The starting design is a nanobody set against a helix-turn-helix transcriptional regulator from Herpetosiphonaceae, possibly just one domain of that protein. Each chain is numbered sequentially, without an antibody numbering scheme.

Target sequence: MDTVGQLINDLFQTHRKPDGKEYTHKEIFLATGGAIDPSYLSRLRHDKIPNPGRETLLALCRVFKVPPSYFFPELEHLAEGAPEPTTPQLQFRLALRASRLQPDVQEKLEQLFRALQGEDK

Starting nanobody: EVQLVESGGGLVQTGGSLRLSCTASGSISSFNGMGWYRQVPGTQYELVAGILSSGSTKYEDSVKGRFTISRDNAKNTLYLQMNSLKPEDTGMYYCAGNLRGSLRLSWGQGTQVTVSS

Folding the sequences together gives this model.
Amino acid sequence: MDTVGQLINDLFQTHRKPDGKEYTHKEIFLATGGAIDPSYLSRLRHDKIPNPGRETLLALCRVFKVPPSYFFPELEHLAEGAPEPTTPQLQFRLALRASRLQPDVQEKLEQLFRALQGEDK
Amino acid sequence: EVQLVESGGGLVQTGGSLRLSCTASGSISSFNGMGWYRQVPGTQYELVAGILSSGSTKYEDSVKGRFTISRDNAKNTLYLQMNSLKPEDTGMYYCAGNLRGSLRLSWGQGTQVTVSS
């Protein structure tokens, strides 16, 4: 199971600047309007803060453009009205999110995955 | 949508001072944070100094104590006061700002700073 720090590290690796480099912690500080101090972000990424606050996670969601569920993947199967996916569906969805492909590419790959699961019976 | 225009670069001797200005076409309150980046010849862009709408600032270690970032909301202008300039400060300086809720930057066109020995 990924830690919050690992989930944050994945965001930096997949949501890079146009030149291919990761954002610096001071750049995140500016983008979040000061919600996440650079030293606090370093501690988050090194798993020194086991239960980060709600506002910290929301600030990361806003600037990285990910839904709040990104930080709680273990709860996706408790979603209201959604069928409980088997392990293959969950693994594929998590792999798409870890890949950090553009959202439209992720959507197309998810559509292909559903088609390959033999849904024409 | 918000355009940024830098000015104030130039040639100065070691130990000298320059003041860079960055004027926005719209309200600078549309930015969560603003900053100055520089590109030293043969190197990558680096954030030199940043400022939030609250006035809170961050500086690159090599400029701390010599450079001061400030903003004038009434004039929609961001400033960088550069004192005790060194040859290693030579580079192209860019004004940039983060729109609210975004990692994307609006960039200016840059202004050249050259520090002679």

The nanobody sits over the target helix spanning K26 to T32 and the loops on either side. CDR1 hydrogen-bonds to the backbone near the end of that helix, CDR2 covers target F29 and its neighbors, and framework residues Y37 and L47 rest along the helix. CDR3 reaches a hydrophobic patch formed by target Y23, V63 and F64. Residues belong to the nanobody unless marked as the target's.

All structures and binding changes here come from a computational model that evaluates predicted interfaces; none is measured. Each variant is compared with its parent, the best design up to that point.

## Variant 1: G33D/G101A/S102D

G33 makes a backbone-to-backbone hydrogen bond with target L30, the backbone of G101 bonds to target K65, and S102 grazes target A31. Predicted affinity decreases sharply, and the variant cannot be placed reliably on the target. Adding side chains to the glycines may obstruct close backbone approaches, though the three substitutions cannot be judged separately.

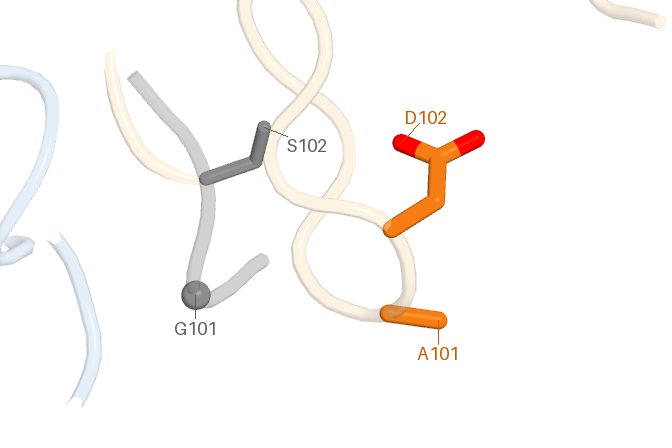
G101A and S102D overlaid on the parent's pose, with old side chains gray and new ones orange; target residues, blue in close-ups, are too distant to appear here. Only one of the repeated predictions is pictured each time, with dashes for its possible hydrogen bonds; the text follows the consensus of the predictions, so the two can differ.

## Variant 2: K58H

In CDR2, K58 lies against target F29 and P38 and forms a salt bridge with target D37. The variant is expected to be a much weaker binder. No dependable pose emerges, but a short, mostly neutral ring is plausibly a poor fit for a space occupied by a flexible chain.

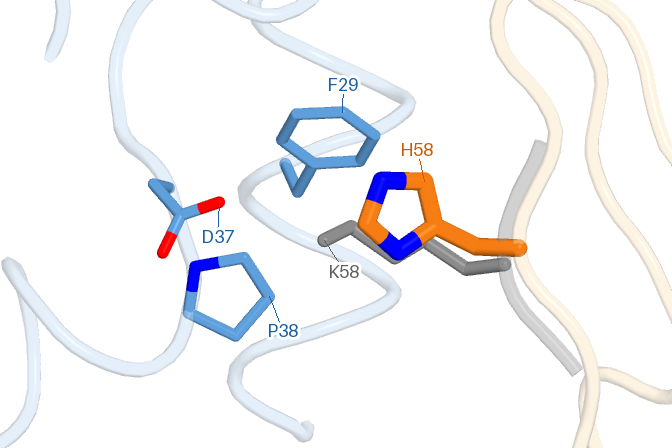
K58H with target F29, D37 and P38.

## Variant 3: N32S/L52H/Y59H

N32 hydrogen-bonds to the backbone of target A31, L52 covers target F29, L30, G33 and G34, and the backbone of Y59 bonds to target K26. The predicted effect is strongly negative, leaving the binding mode uncertain. A polar histidine on a largely nonpolar surface is one possible cause among the three.

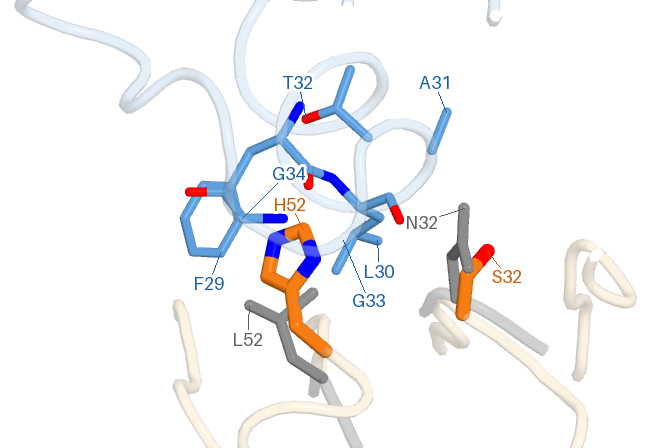
L52H and N32S overlaid on the parent's pose, beside target F29 through G34.

## Variant 4: N98D/S102F/L103N

Within CDR3, N98 contacts target A31, S102 brushes it, and L103 sits against target Y23, V63 and F64. Together the substitutions are predicted to destabilize the complex greatly, and no reliable pose is found. Asparagine probably serves the hydrophobic patch poorly, although the new charge at 98 or the bulk at 102 could also contribute.

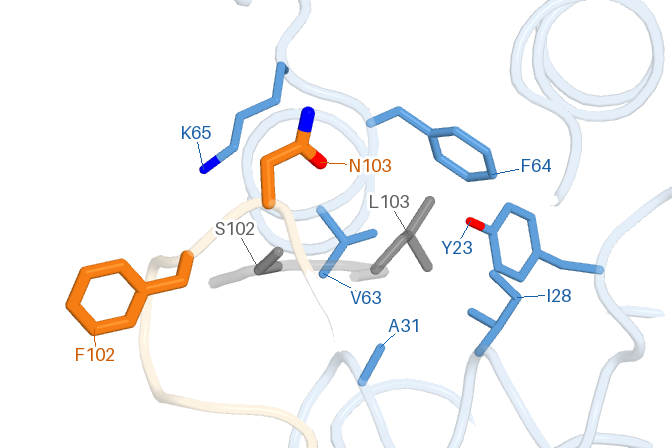
L103N and S102F overlaid on the parent's pose, with target Y23, I28, A31, V63, F64 and K65.

## Variant 5: L52I

L52 in CDR2 rests on target F29, L30, G33 and G34. With isoleucine there, predicted affinity increases, and this variant becomes the parent. I52 touches the same residues, so the contacts do not explain the gain. Isoleucine keeps leucine's size and hydrophobicity but branches nearer the backbone, which may be easier to accommodate.

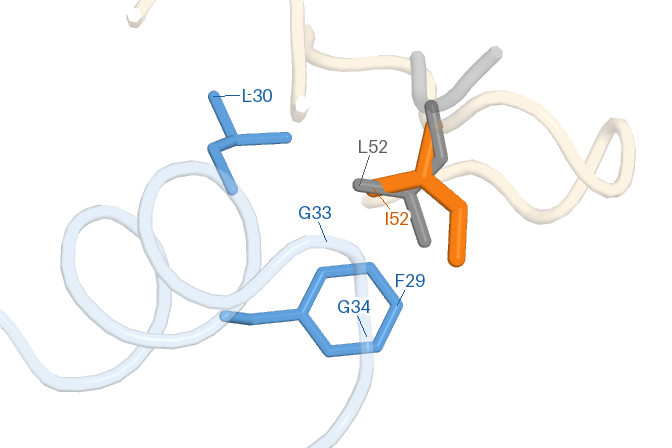
L52I against target F29, L30, G33 and G34.

## Variant 6: N32P/G33A/I52L

N32 and G33 hydrogen-bond to the backbone of target A31 and L30, respectively, while I52 covers target F29, L30, G33 and G34. This combination is expected to be a far weaker binder. The pose shifts: P32 has no stable contact, A33 touches target L30 without the hydrogen bond, and L52 misses target G34. Reverting position 52 gives up an earlier gain, and losing the CDR1 hydrogen bonds probably adds to the cost.

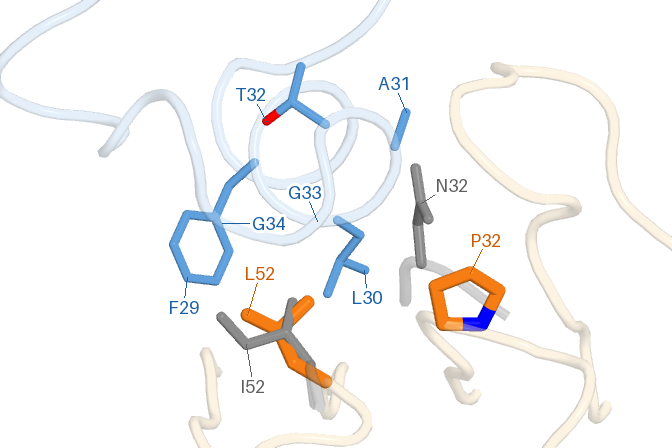
I52L and N32P near target F29 through G34.

## Variant 7: K58Y

In the current parent, K58 contacts target K26, F29 and P38 and pairs with target D37. Tyrosine has a strongly negative predicted effect. Of those partners, Y58 keeps only target K26. Elsewhere, L103 gains target I28 and Q44 loses target D19. The rigid ring seems unable to follow lysine's path across the surface.

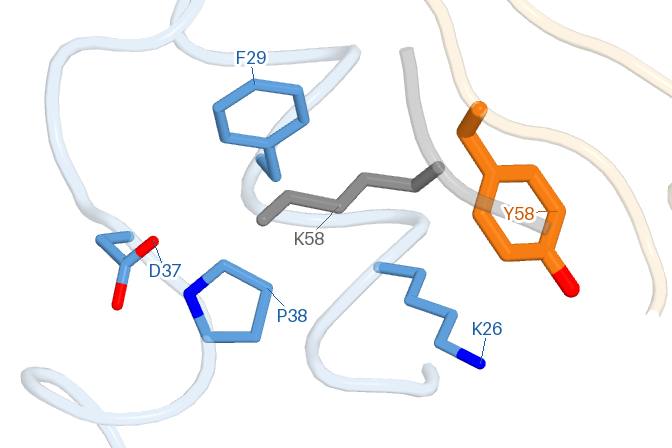
K58Y with target K26, F29, D37 and P38.

## Variant 8: K58F

Phenylalanine replaces the same lysine, which bridges to target D37 and lies along target K26, F29 and P38. Predicted affinity decreases steeply. F58 touches target K26, F29 and L30, but the contacts with target D37 and P38 disappear, and N32 loses target G33. Histidine, tyrosine and phenylalanine differ in polarity yet all fare badly, suggesting that ring shape is a problem here.

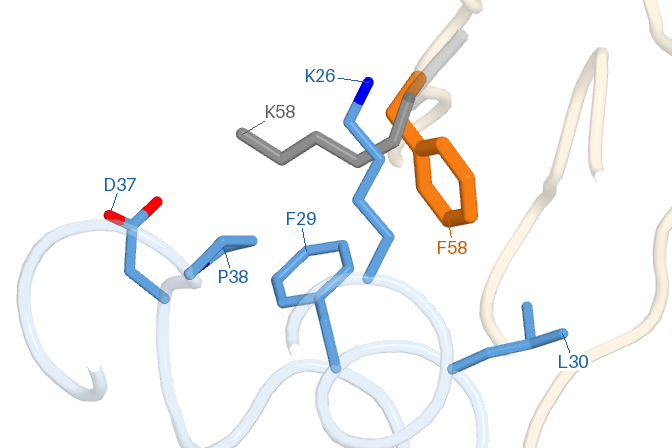
K58F among target K26, F29, L30, D37 and P38.

## Variant 9: I52Y/K58R/Y59D

I52 and K58 both contact target F29, K58 also pairs with target D37, and the Y59 backbone bonds to target K26. These CDR2 substitutions are predicted to destabilize the complex severely, and the pose is unresolved. Arginine preserves the positive charge at 58, but its broad tip or the larger ring at 52 may crowd the site. The share due to Y59D is unknown.

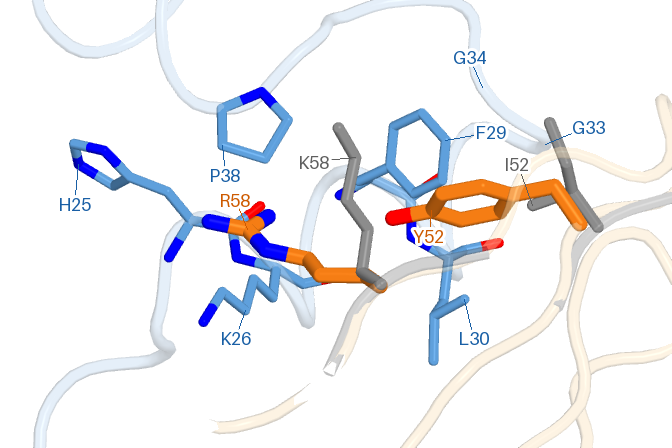
I52Y and K58R overlaid on the parent's pose, with target residues including K26, F29, L30 and P38.

## Variant 10: K58I/N98F/R104E

K58 contacts target K26, F29, D37 and P38. In CDR3, N98 touches only target A31, and R104 has no consistent partner. The predicted effect is positive, so all three substitutions join I52 in the new parent.

I58 stays against target K26 and F29 without a salt bridge, while F98 spreads across target E27, L30 and A31. E104 makes no stable contact, and the L103 backbone gains a hydrogen bond to target Y23. Broader packing by F98 is a plausible source of the gain, but no substitution is isolated. The salt bridge is evidently dispensable in this combination.

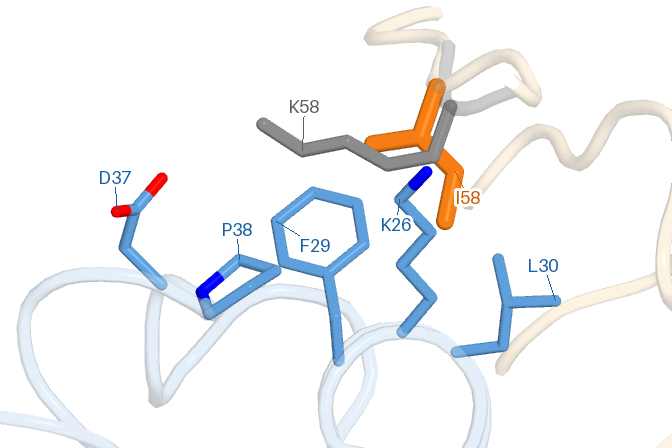
K58I with target K26, F29, L30, D37 and P38.

## Variant 11: N32H/M34I/F98D

N32 bonds to the backbone of target A31, M34 skims target L30, and F98 covers target E27, L30 and A31. The result is expected to be a much weaker binder. All three new residues make only glancing contact, and the hydrogen bonds from G33 to target L30 and from Y37 to target E27 vanish. D61 replaces E60 in a salt bridge with target K26. Aspartate at 98 probably hurts by removing the ring's packing and placing negative charge near target E27, though the CDR1 changes may matter too.

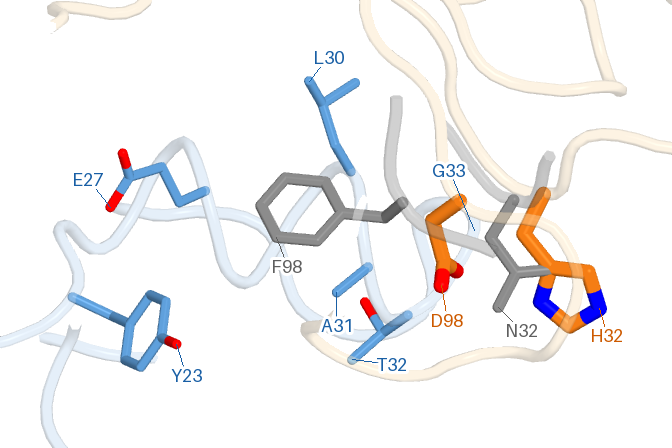
N32H and F98D beside target Y23, E27 and L30 through G33.

## Variant 12: G50F/I51Q/Y59Q

G50 and I51 in CDR2 lightly touch target L30, and Y59 bonds through its backbone to target K26. Predicted affinity decreases greatly, with no trustworthy pose. A glycine with little contact may still be providing room, so a ring at 50 could collide with the helix. Glutamine at 51 might also disturb the nanobody's own packing.

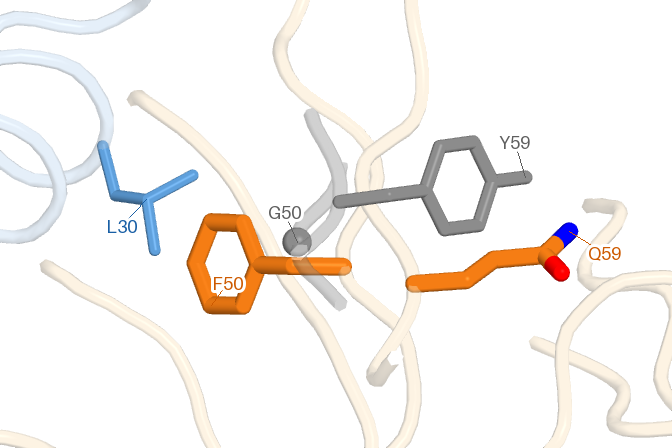
G50F and Y59Q with target L30.

## Variant 13: G50P/F98L/S102T

G50 and S102 make marginal contact with target L30 and A31, respectively, while F98 lies over both and target E27. The predicted effect is large and negative. Without a credible pose, the cause is conjecture: proline may distort the backbone at 50, and leucine may cover the helix less fully than phenylalanine.

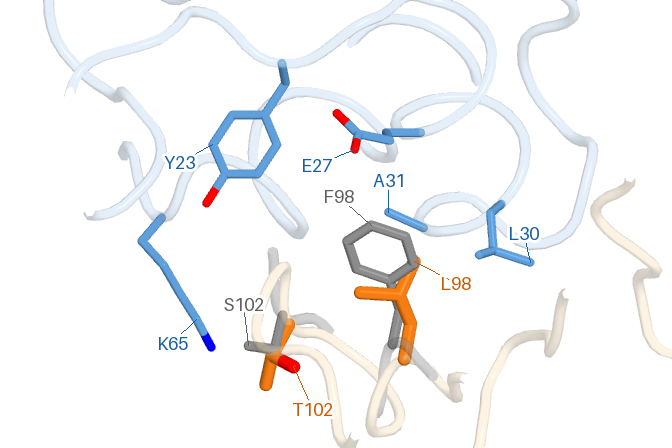
F98L and S102T near target Y23, E27, L30, A31 and K65.

## Variant 14: G50I/I51G/Y59E

G50 and I51 lie just within reach of target L30, and the Y59 backbone bonds to target K26. This set is predicted to destabilize the complex substantially, and no clear binding mode is found. Swapping glycine and isoleucine preserves composition, but it may add bulk where space is tight and leave a cavity next door. Y59E could add a penalty of its own.

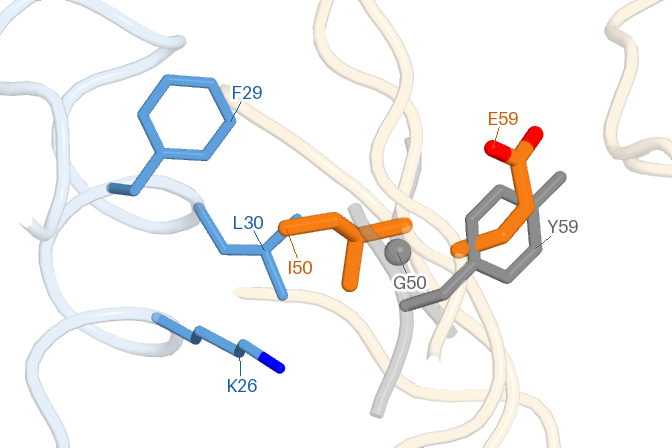
G50I and Y59E with target K26, F29 and L30.

## Variant 15: G50D/S102Y/L103I

G50 grazes target L30 and S102 grazes target A31. L103 occupies the patch of target Y23, V63 and F64, with a backbone bond to that tyrosine. The variant is expected to be a far weaker binder, and its placement is uncertain. A charge beside target L30 could be costly, as could the altered shapes in CDR3.

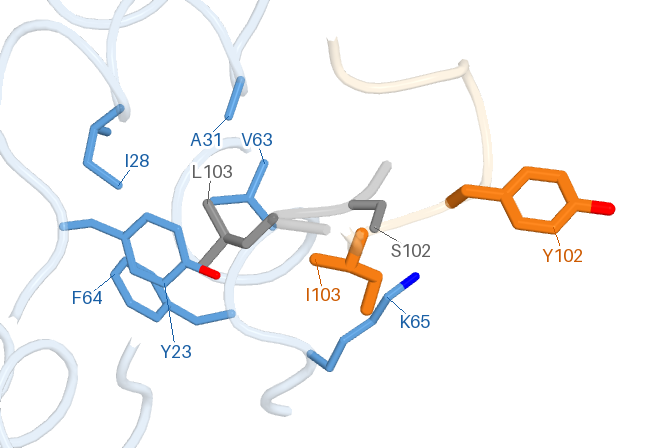
L103I and S102Y overlaid on the parent's pose, with target Y23, I28, A31, V63, F64 and K65.

## Variant 16: I52A

I52 spans target F29, L30, G33 and G34. Trimming it to alanine leaves predicted affinity essentially unchanged, and the parent keeps isoleucine. A52 touches just target F29 and G33. A methyl group appears to be enough here, suggesting that the earlier gain from isoleucine had more to do with fit than with hydrophobic bulk.

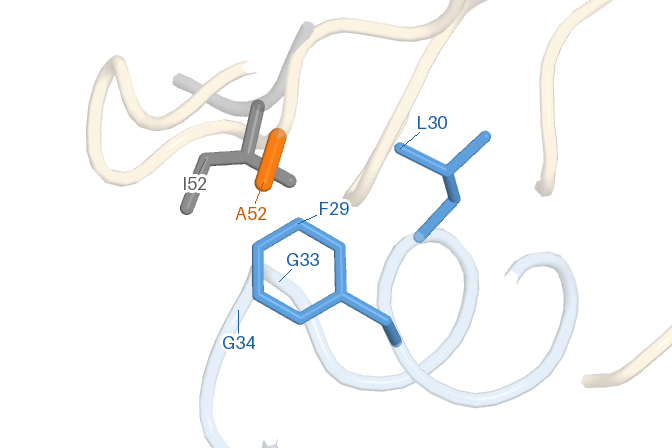
I52A against target F29, L30, G33 and G34.

## Variant 17: N32S/I52A/S54N

N32 bonds to the backbone of target A31 and touches target G33, I52 covers target F29, L30, G33 and G34, and S54 in CDR2 has no lasting contact. The substitutions are predicted to stabilize the complex, and all three are carried forward.

S32 hydrogen-bonds to the backbone of both target L30 and A31. N54 bonds to the backbone of target G33 and G34, A52 retains target F29 and G33, and S56 now reaches target F29. Glycines leave their backbone exposed, which suits a polar partner such as asparagine. Since I52A alone is neutral, the gain probably involves N32S, S54N or both, perhaps helped by the room alanine leaves.

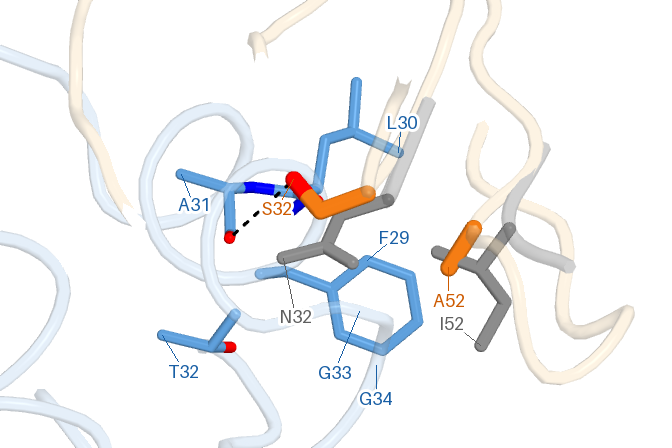
N32S and I52A beside target F29 through G34.

## Variant 18: L103F

L103 nestles against target Y23, V63 and F64, and its backbone bonds to target Y23. With phenylalanine, predicted affinity decreases sharply. F103 keeps those neighbors and adds target I28 and A31, but its backbone hydrogen bond is lost. So are the bond from G101 to target K65 and the packing of S32 against target A31. The larger ring likely displaces CDR3, costing more than the added contact returns.

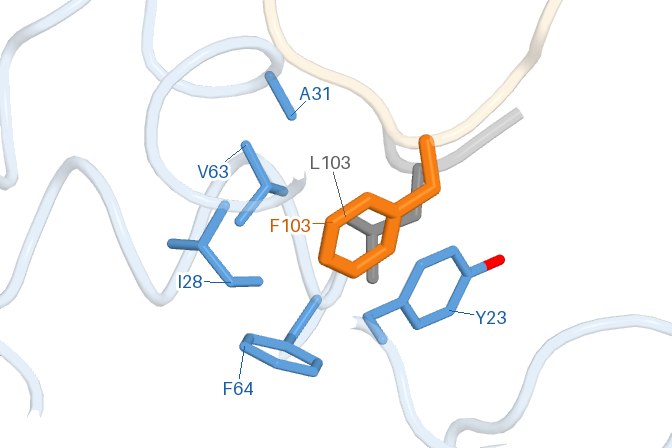
L103F among target Y23, I28, A31, V63 and F64.

## The final design

The best design overall is variant 17, which carries N32S/L52A/S54N/K58I/N98F/R104E relative to the starting nanobody and is expected to be a much stronger binder. Its interface is predicted with confidence.

Final sequence: EVQLVESGGGLVQTGGSLRLSCTASGSISSFSGMGWYRQVPGTQYELVAGIASNGSTIYEDSVKGRFTISRDNAKNTLYLQMNSLKPEDTGMYYCAGFLRGSLELSWGQGTQVTVSS

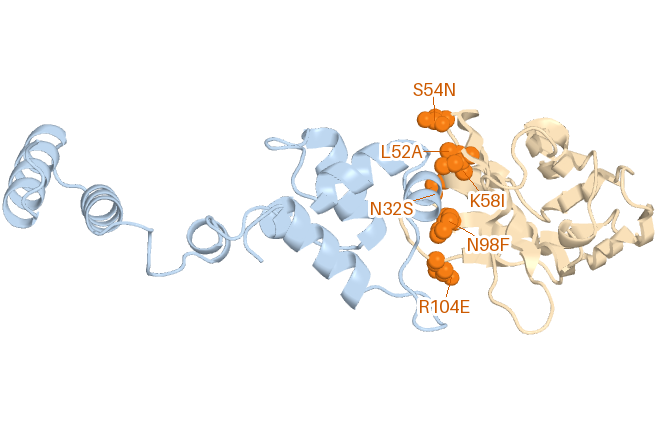
The whole final complex, with the target pale blue, the nanobody pale orange and side chains that differ from the start shown as orange spheres.

## What this target wants

The predictions favor a binder that combines hydrogen bonds to exposed backbone with closely fitted nonpolar packing. Along target L30 to G34, the preferred combination is serine at 32, glycine at 33 and asparagine at 54. Around target F29, isoleucine or alanine serves at 52, and isoleucine works at 58 in a design that also has phenylalanine at 98 lying across the helix. Several of these residues arrive together, so their individual contributions remain uncertain.

At the patch of target Y23, V63 and F64, the predictions favor leucine at 103, with the backbone hydrogen bonds of G101 and L103 intact. Y37, Q44, L47 and the Y59 backbone complete the interface against target K21, K26, E27 and L30.

The clearest things to avoid are aromatic rings at 58 and phenylalanine at 103, since each is predicted to weaken binding on its own. Combined substitutions also argue, less directly, against aspartate at 98, rings at 52 and replacing the glycines at 33 and 50. Throughout, the predictions favor added packing only where the backbone hydrogen bonds survive it.